# Mutating a Nanobody Against Ribonuclease HI

Target, ribonuclease HI from Nitrososphaeria: MAISVYVDGSGGPNGGFGYFVKETGESFYEKKPEITNNQAEYMAIIAALKKFVDSTDDIAIFSDSKNTISQLNHEFAINNEKLRELAREAWSLIGKYSKITLLWVPRKENLAGKMLGS

Starting nanobody (VHH): QVQLQESGGGLVQPGGSLRLSCAASGFKIGRQSSNWVRQAPGEGREWVSSIGPGPDQTYYADSVKGRFTIARDNVKNTLYLLMDSLKSDDTAVYYCARREPRKRGFFRIELSWGQGTQVTVSS

Backbone model:
Amino acid sequence: MAISVYVDGSGGPNGGFGYFVKETGESFYEKKPEITNNQAEYMAIIAALKKFVDSTDDIAIFSDSKNTISQLNHEFAINNEKLRELAREAWSLIGKYSKITLLWVPRKENLAGKMLGS
Amino acid sequence: QVQLQESGGGLVQPGGSLRLSCAASGFKIGRQSSNWVRQAPGEGREWVSSIGPGPDQTYYADSVKGRFTIARDNVKNTLYLLMDSLKSDDTAVYYCARREPRKRGFFRIELSWGQGTQVTVSS
């Protein structure tokens, strides 16, 4: 019924992003050097949104980036154009869901960190 | 009770303009983010535009950017969507929606649905 998707991303020369599905153990990782930490967090969320957009289950996405969650939640402004582009992609995907939950968690509670090494 | 009521739709020719309104009651529209979504016949829902609590926090889907403007009047407690240069692909029922935060860092798009307002663009 409920699917818990933990995401994580990191920037820099060894940058990448991915997610971990708690209930199934499924994981995804894509290496993406030369992105910022914020871009990686958005890309991780977008990857999770794409994966489950046609699911009939209740989807919850967990991120340890308070900035990203607050920007997608419209609590923080997004002034960076690259991040605004990523936010628009995320909102387009979110709009296809009948119900979607995005939630911030502390880094120590982010299951994707253990799986993805961040 | 939280209520949202859409109005302002109609039949227009391509290139035409419309202004949609969403009257809100039971909450103050300026304290929360507000959204427009649309649904064409036989299609899933499509996010159109959002406005955040700050005055410069407006966002648009690529399909409408440059043609649509989202606006909010906090005195009238009303959300607007100003639509210019309308195309046949804009034909849909348009709904306004609000986010309902249930706890810190947690959100769900909660759609308070009226019947929506039909926009039909045909030559």

The site combined helices, loops and a strand. The nanobody's CDR1 and CDR2 lay around target H74, framework W47 rested against target R88, W91 and S92, and D62 formed a salt bridge with target R88. CDR3 ran along target K99 to L103, with a backbone hydrogen bond to target L102.

All structures and changes in binding were predictions, not measurements. Each candidate was made from, and compared with, the best design so far, called the reference. Numbering is sequential along each chain rather than by an antibody scheme, and residues belong to the nanobody unless marked as the target's.

## Candidate 1: Y59R/G105Y

After Y59R/G105Y, the binder was predicted to lose affinity relative to the reference. Y59 had lain against target H74, R84 and W91, while G105 grazed target I69 and L102. The variant could not be placed reliably. An arginine near target R84 may have been repelled, or tyrosine may have crowded the glycine's space.

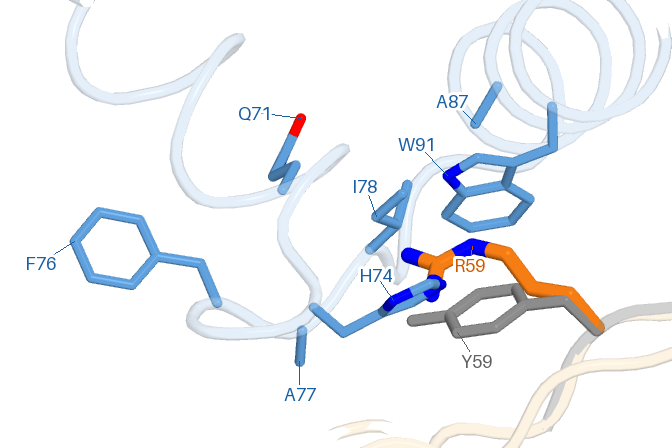
Y59R laid onto the reference pose near target H74, I78 and W91, with the old side chain gray, the new one orange and target residues blue. Here and below, any dashes link polar atoms that lie close in one sampled model; the description keeps to bonds found in a majority of the models.

## Candidate 2: R99T/I109F

R99T/I109F was predicted to benefit binding, and the variant became the reference. T99 gave up the arginine's hydrogen bond to target N73, and F107 lost contact with target L72. However, where I109 had touched only target I94, F109 also reached target G95 and formed a backbone hydrogen bond with target I100. The broader ring plausibly covered this surface better, although neither mutation was tested alone.

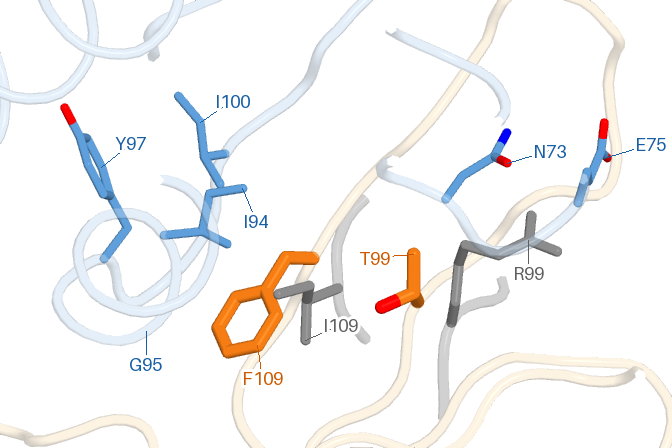
R99T/I109F with target N73, I94, G95 and I100.

## Candidate 3: P101E/F109Y

The computed affinity of P101E/F109Y came out behind that of the reference. P101 had rested on target N73, and F109 on target I94 and G95. No dependable pose emerged. Removing proline may have loosened CDR3, or the tyrosine hydroxyl may have been buried without a partner.

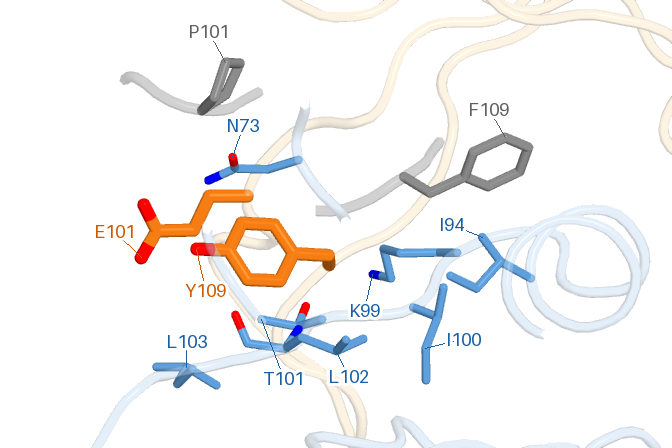
P101E/F109Y laid onto the reference pose near target N73, I94 and I100.

## Candidate 4: Q57S/F109M

With Q57S/F109M, predicted affinity sank below that of the reference. Q57 had hydrogen-bonded to the backbone of target H74, a reach that serine might not manage. Flexible methionine might also have covered target I94 and G95 less well than a flat ring, but the variant's placement was too uncertain to check either idea.

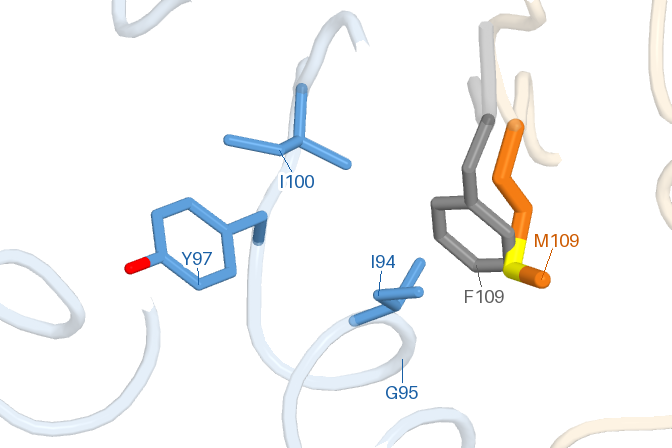
F109M with target I94, G95, Y97 and I100.

## Candidate 5: S33P

After S33P, the binder showed a predicted gain in affinity and replaced the reference. S33, in CDR1, had hydrogen-bonded to target H74 and the backbone of target N73. Proline kept only the packing against target H74. Those hydrogen bonds were evidently dispensable, perhaps because the ring supplied a snug surface and stiffened the loop.

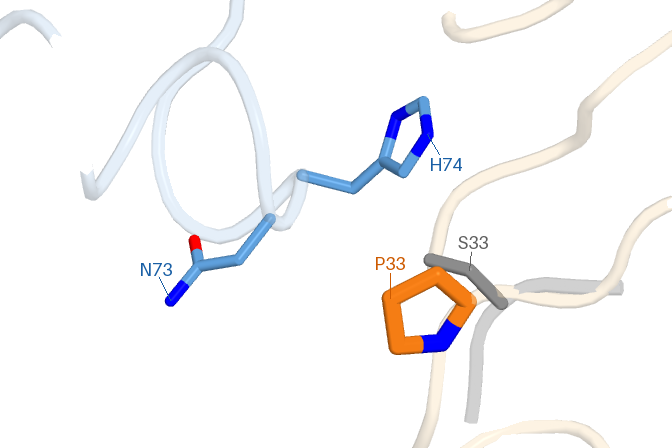
S33P with target N73 and H74.

## Candidate 6: P33G/G52I/F107K

P33G/G52I/F107K was predicted to be detrimental to binding. G33 retained little of the proline's contact with target H74, while I52 pressed against target H74 and A77, where glycine had made almost no contact. Position 107 left target I69, N73 and E75 for target W104. Q57 found new partners, but Y59 lost target H74 and F106 lost target L103. Disturbed packing around the histidine was one possible cause.

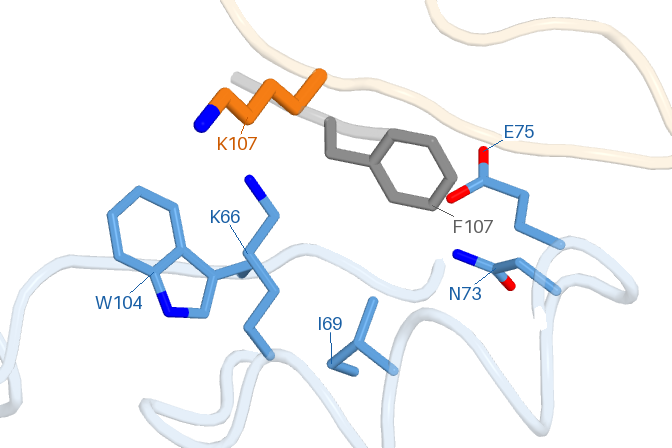
F107K with target I69, N73, E75 and W104.

## Candidate 7: D56I/Y59F/R108I

The modelled affinity of D56I/Y59F/R108I came out ahead, and all three mutations were carried forward. F59 kept the tyrosine's contacts with target H74, R84 and W91 and added target I78, suggesting that this pocket suited a ring without a hydroxyl. Q57 moved its hydrogen bond to the backbone of target I78, and F107 regained target L72.

I108 kept contact with target T101 and added target K99, where removing a positive charge may have helped. Position 56 made no lasting contact in either form. The separate contributions remained unresolved.

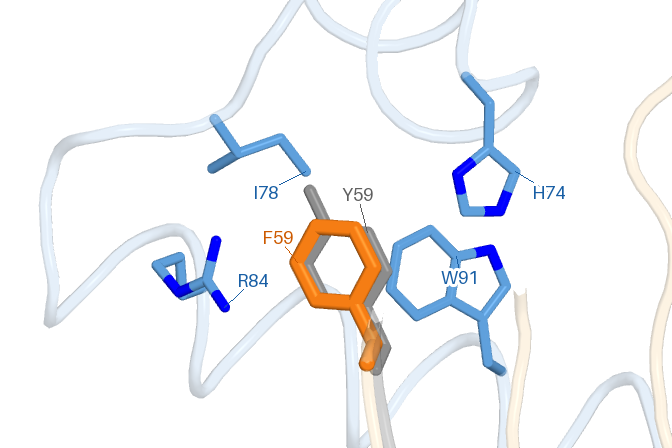
Y59F with target H74, I78, R84 and W91.

## Candidate 8: Q57E/P101Q

The expected affinity of Q57E/P101Q fell below that of the reference. E57 kept the glutamine's contacts with target A77 and I78 and added a salt bridge to target R84. Q101 hydrogen-bonded to the backbone of target N73, which proline had only brushed. These gains did not explain the loss, although stripping water from polar groups and freeing a loop can both cost energy.

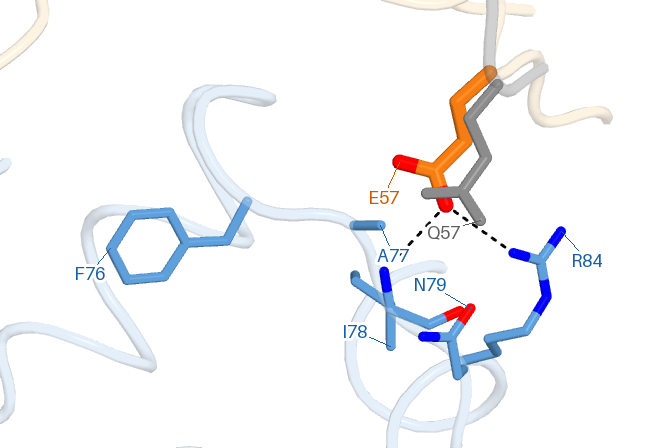
Q57E with target A77, I78 and R84.

## Candidate 9: F59Y/F106L

After F59Y/F106L, the binder showed a computed loss in affinity. With the hydroxyl restored, position 59 lost target I78, and Q57 lost its hydrogen bond to that residue, reversing gains seen in candidate 7. L106 kept target L103 but no longer reached target T101. Poorer packing at either position could have been responsible.

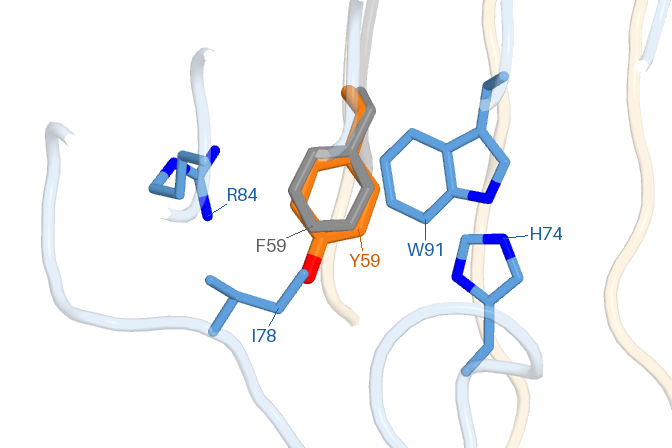
F59Y with target H74, I78, R84 and W91.

## Candidate 10: P33D/E110D

P33D/E110D was predicted to be severely detrimental to binding. P33 had leaned on target H74, and E110 had formed a salt bridge with target K99. The variant had no trustworthy pose. A charge in place of proline may have spoiled the packing, while the shorter acid at 110 may have fallen short of the lysine.

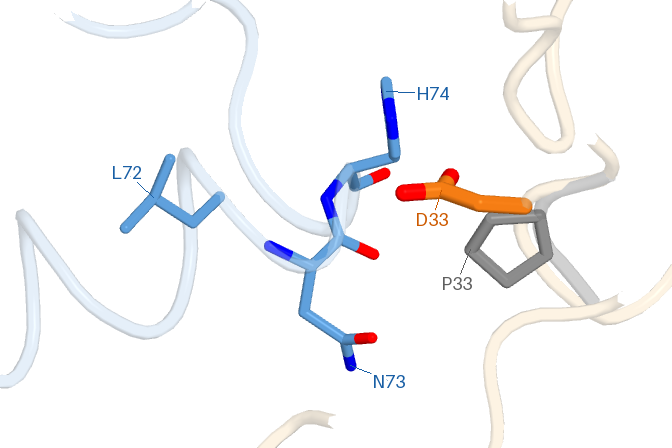
P33D laid onto the reference pose near target L72, N73 and H74.

## Candidate 11: F59R/F106H/F109Y

The predicted affinity of F59R/F106H/F109Y came out far behind that of the reference. F59 had occupied the pocket beside target W91, F106 had covered target T101 and L103, and F109 had covered target I94 and G95. The new contacts could not be established, but making all three side chains more polar probably sacrificed hydrophobic packing.

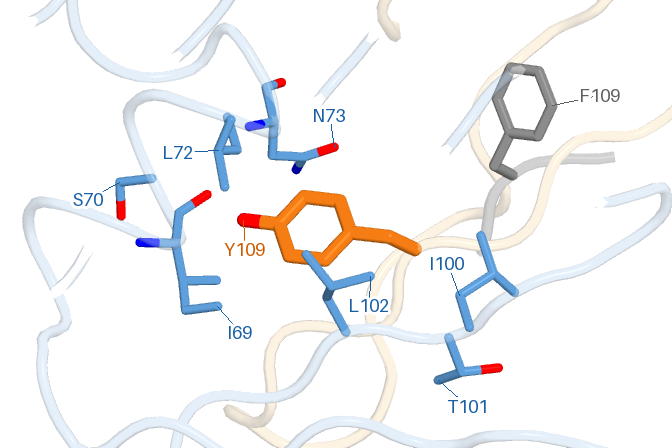
F109Y laid onto the reference pose near target L72, I100 and L102.

## Candidate 12: S50K/G105V/L111T

With S50K/G105V/L111T, modelled affinity sank far below that of the reference. S50 had skimmed target H74, while G105 and L111 had made backbone hydrogen bonds with target W104 and S98, respectively. No reliable pose was found. Lysine may have crowded the histidine, or the β-branched valine and threonine may have distorted CDR3.

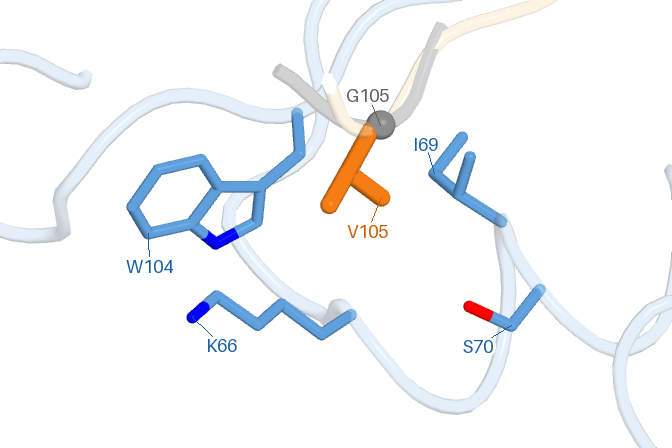
G105V with target K66, I69, S70 and W104.

## Candidate 13: K28T/Q57E/F109L

After K28T/Q57E/F109L, the binder was expected to lose affinity. Position 28 had no stable contact before or after, and E57 again added a salt bridge to target R84. L109 only grazed target I94, G95 and S98 and lacked the phenylalanine's backbone bond to target I100, while L111 lost its bond to target S98. Leucine may have anchored this stretch poorly, though Q57E could also have contributed.

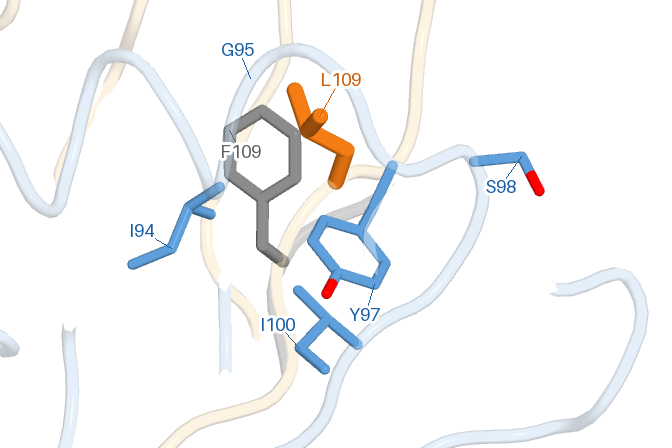
F109L with target I94, G95, S98 and I100.

## Candidate 14: F107H

F107H was predicted to be roughly neutral for binding, and the reference was retained. F107 had contacted target L72, N73 and L102, with a backbone hydrogen bond to the last. H107 instead lay against target K99 and hydrogen-bonded to target T101, which I108 and F106, respectively, no longer touched. The new interactions may have offset the lost ones.

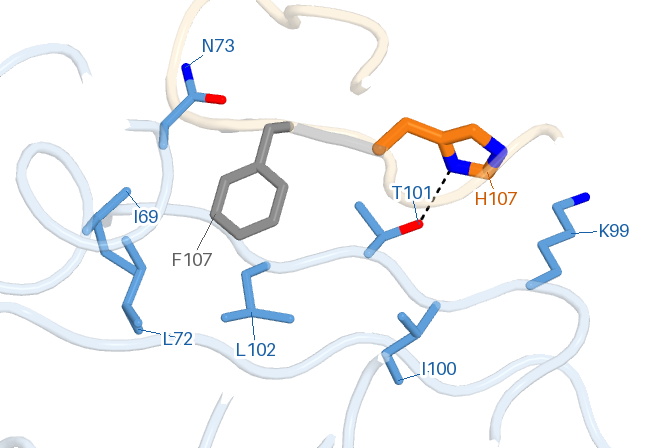
F107H with target L72, N73, K99, T101 and L102.

## Candidate 15: G52T/F107L

The computed affinity of G52T/F107L came out far behind that of the reference. T52 pressed on target H74, which glycine had scarcely met, and L107 contacted target I69 instead of target L72, N73 and L102. The pose shifted, and neighbouring CDR3 contacts were lost. Because position 107 had tolerated histidine, bulk at 52 was a reasonable suspect, but leucine could not be cleared.

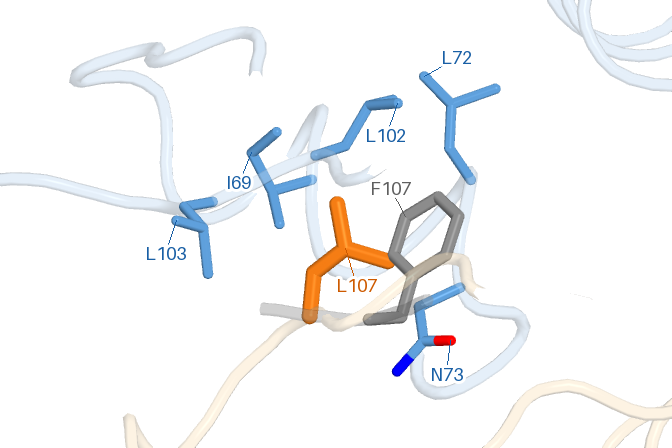
F107L with target I69, L72, N73 and L102.

## Candidate 16: P53R/I108G

The predicted affinity of P53R/I108G rose above that of the reference, and both mutations were kept. R53 gave up the proline's contact with target H74, while nearby P55 gained target F76 and A77.

G108 exchanged the isoleucine's packing against target K99 and T101 for the backbone bond to target I100 previously made by F109. F106 moved from target T101 and L103 to target L72, N73, I94 and L102, taking over the role of F107. Glycine's flexibility may have let CDR3 settle into a new register, although its effect was not separated from that of P53R.

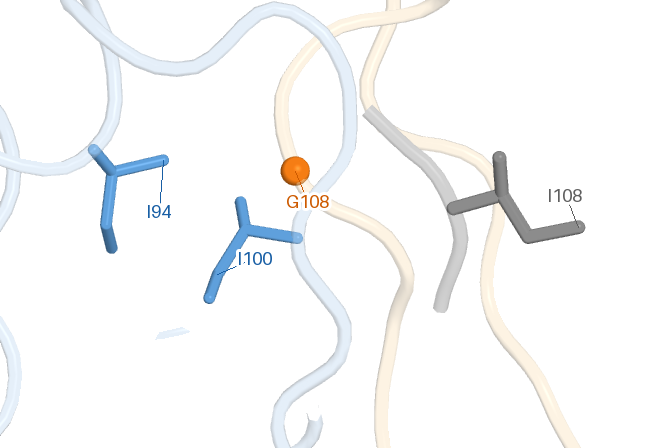
I108G near target I94 and I100, with the old binder laid onto the new pose.

## Candidate 17: G52I

After G52I, the binder showed a large predicted loss in affinity. Isoleucine turned a marginal contact with target H74 into full packing, and T99 gained target N73, but F59 lost target H74 and P55 lost target F76. The added bulk seemingly displaced more useful contacts, consistent with candidates 6 and 15.

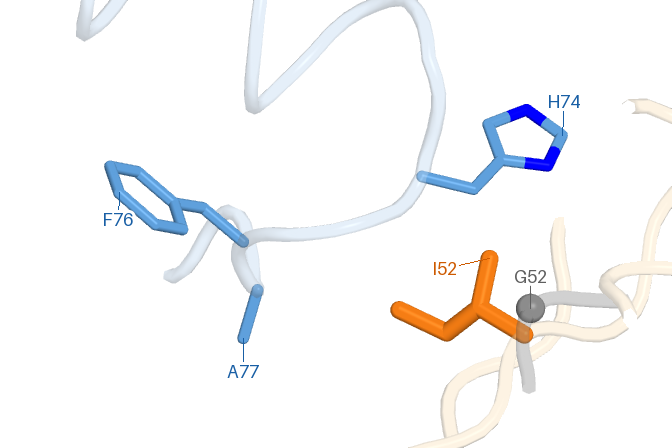
G52I with target H74, F76 and A77.

## Candidate 18: P33G

P33G was predicted to weaken binding and was not kept. Where proline had rested on target H74, glycine only brushed target N73 and H74. The pose shifted, giving N35, R53 and T99 new hydrogen bonds in that region. However, P55 lost target F76, F59 lost target H74, and the salt bridge from D62 to target R88 broke. Proline thus appeared to help seat the whole binder.

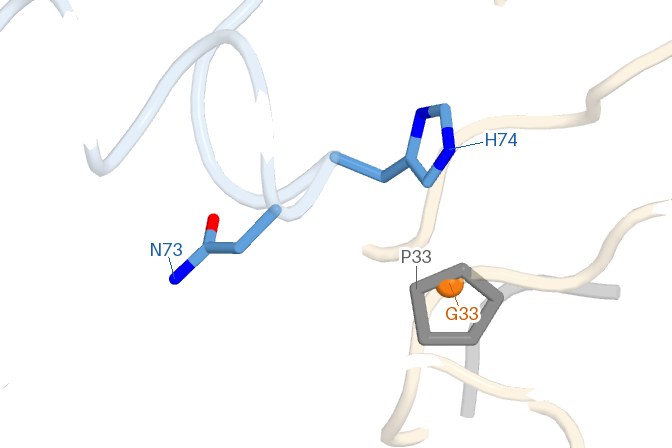
P33G with target N73 and H74.

## The resulting design

Candidate 16 was the best overall, with predicted binding far better than that of the starting nanobody. Its net mutations were S33P/P53R/D56I/Y59F/R99T/R108G/I109F.

Final sequence: QVQLQESGGGLVQPGGSLRLSCAASGFKIGRQPSNWVRQAPGEGREWVSSIGRGPIQTFYADSVKGRFTIARDNVKNTLYLLMDSLKSDDTAVYYCARTEPRKRGFFGFELSWGQGTQVTVSS

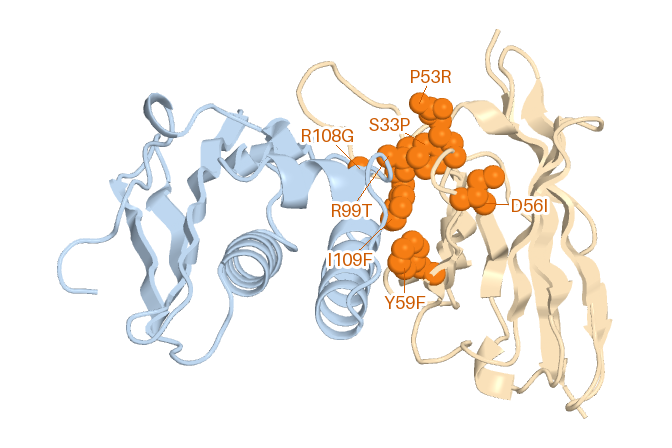
The whole final complex, with the target pale blue, the binder pale orange and side chains that differ from the start as orange spheres.

## What this target wants from a binder

Around target H74, the predictions favored proline at 33 and glycine at 52, both supported by single mutations. Combined mutations pointed to phenylalanine at 59, against target H74, I78, R84 and W91, and to neutral glutamine at 57, hydrogen-bonded to target I78 and N79. W47 and D62 contacted the helix around target R88 but were never varied.

Along the target strand, the predictions favored a CDR3 paired through its backbone, with R104, F106 and G108 bonded to target W104, L102 and I100, respectively. Phenylalanines at 106 and 109 supplied the hydrophobic packing. Every candidate that replaced either fared worse, though always with other mutations present.

The predictions argued against bulk at 52, glycine at 33 and, less directly, charges at 33, 57 and 59. Extra hydrogen bonds or a salt bridge did not guarantee a gain, and the favored designs combined close nonpolar packing with backbone pairing.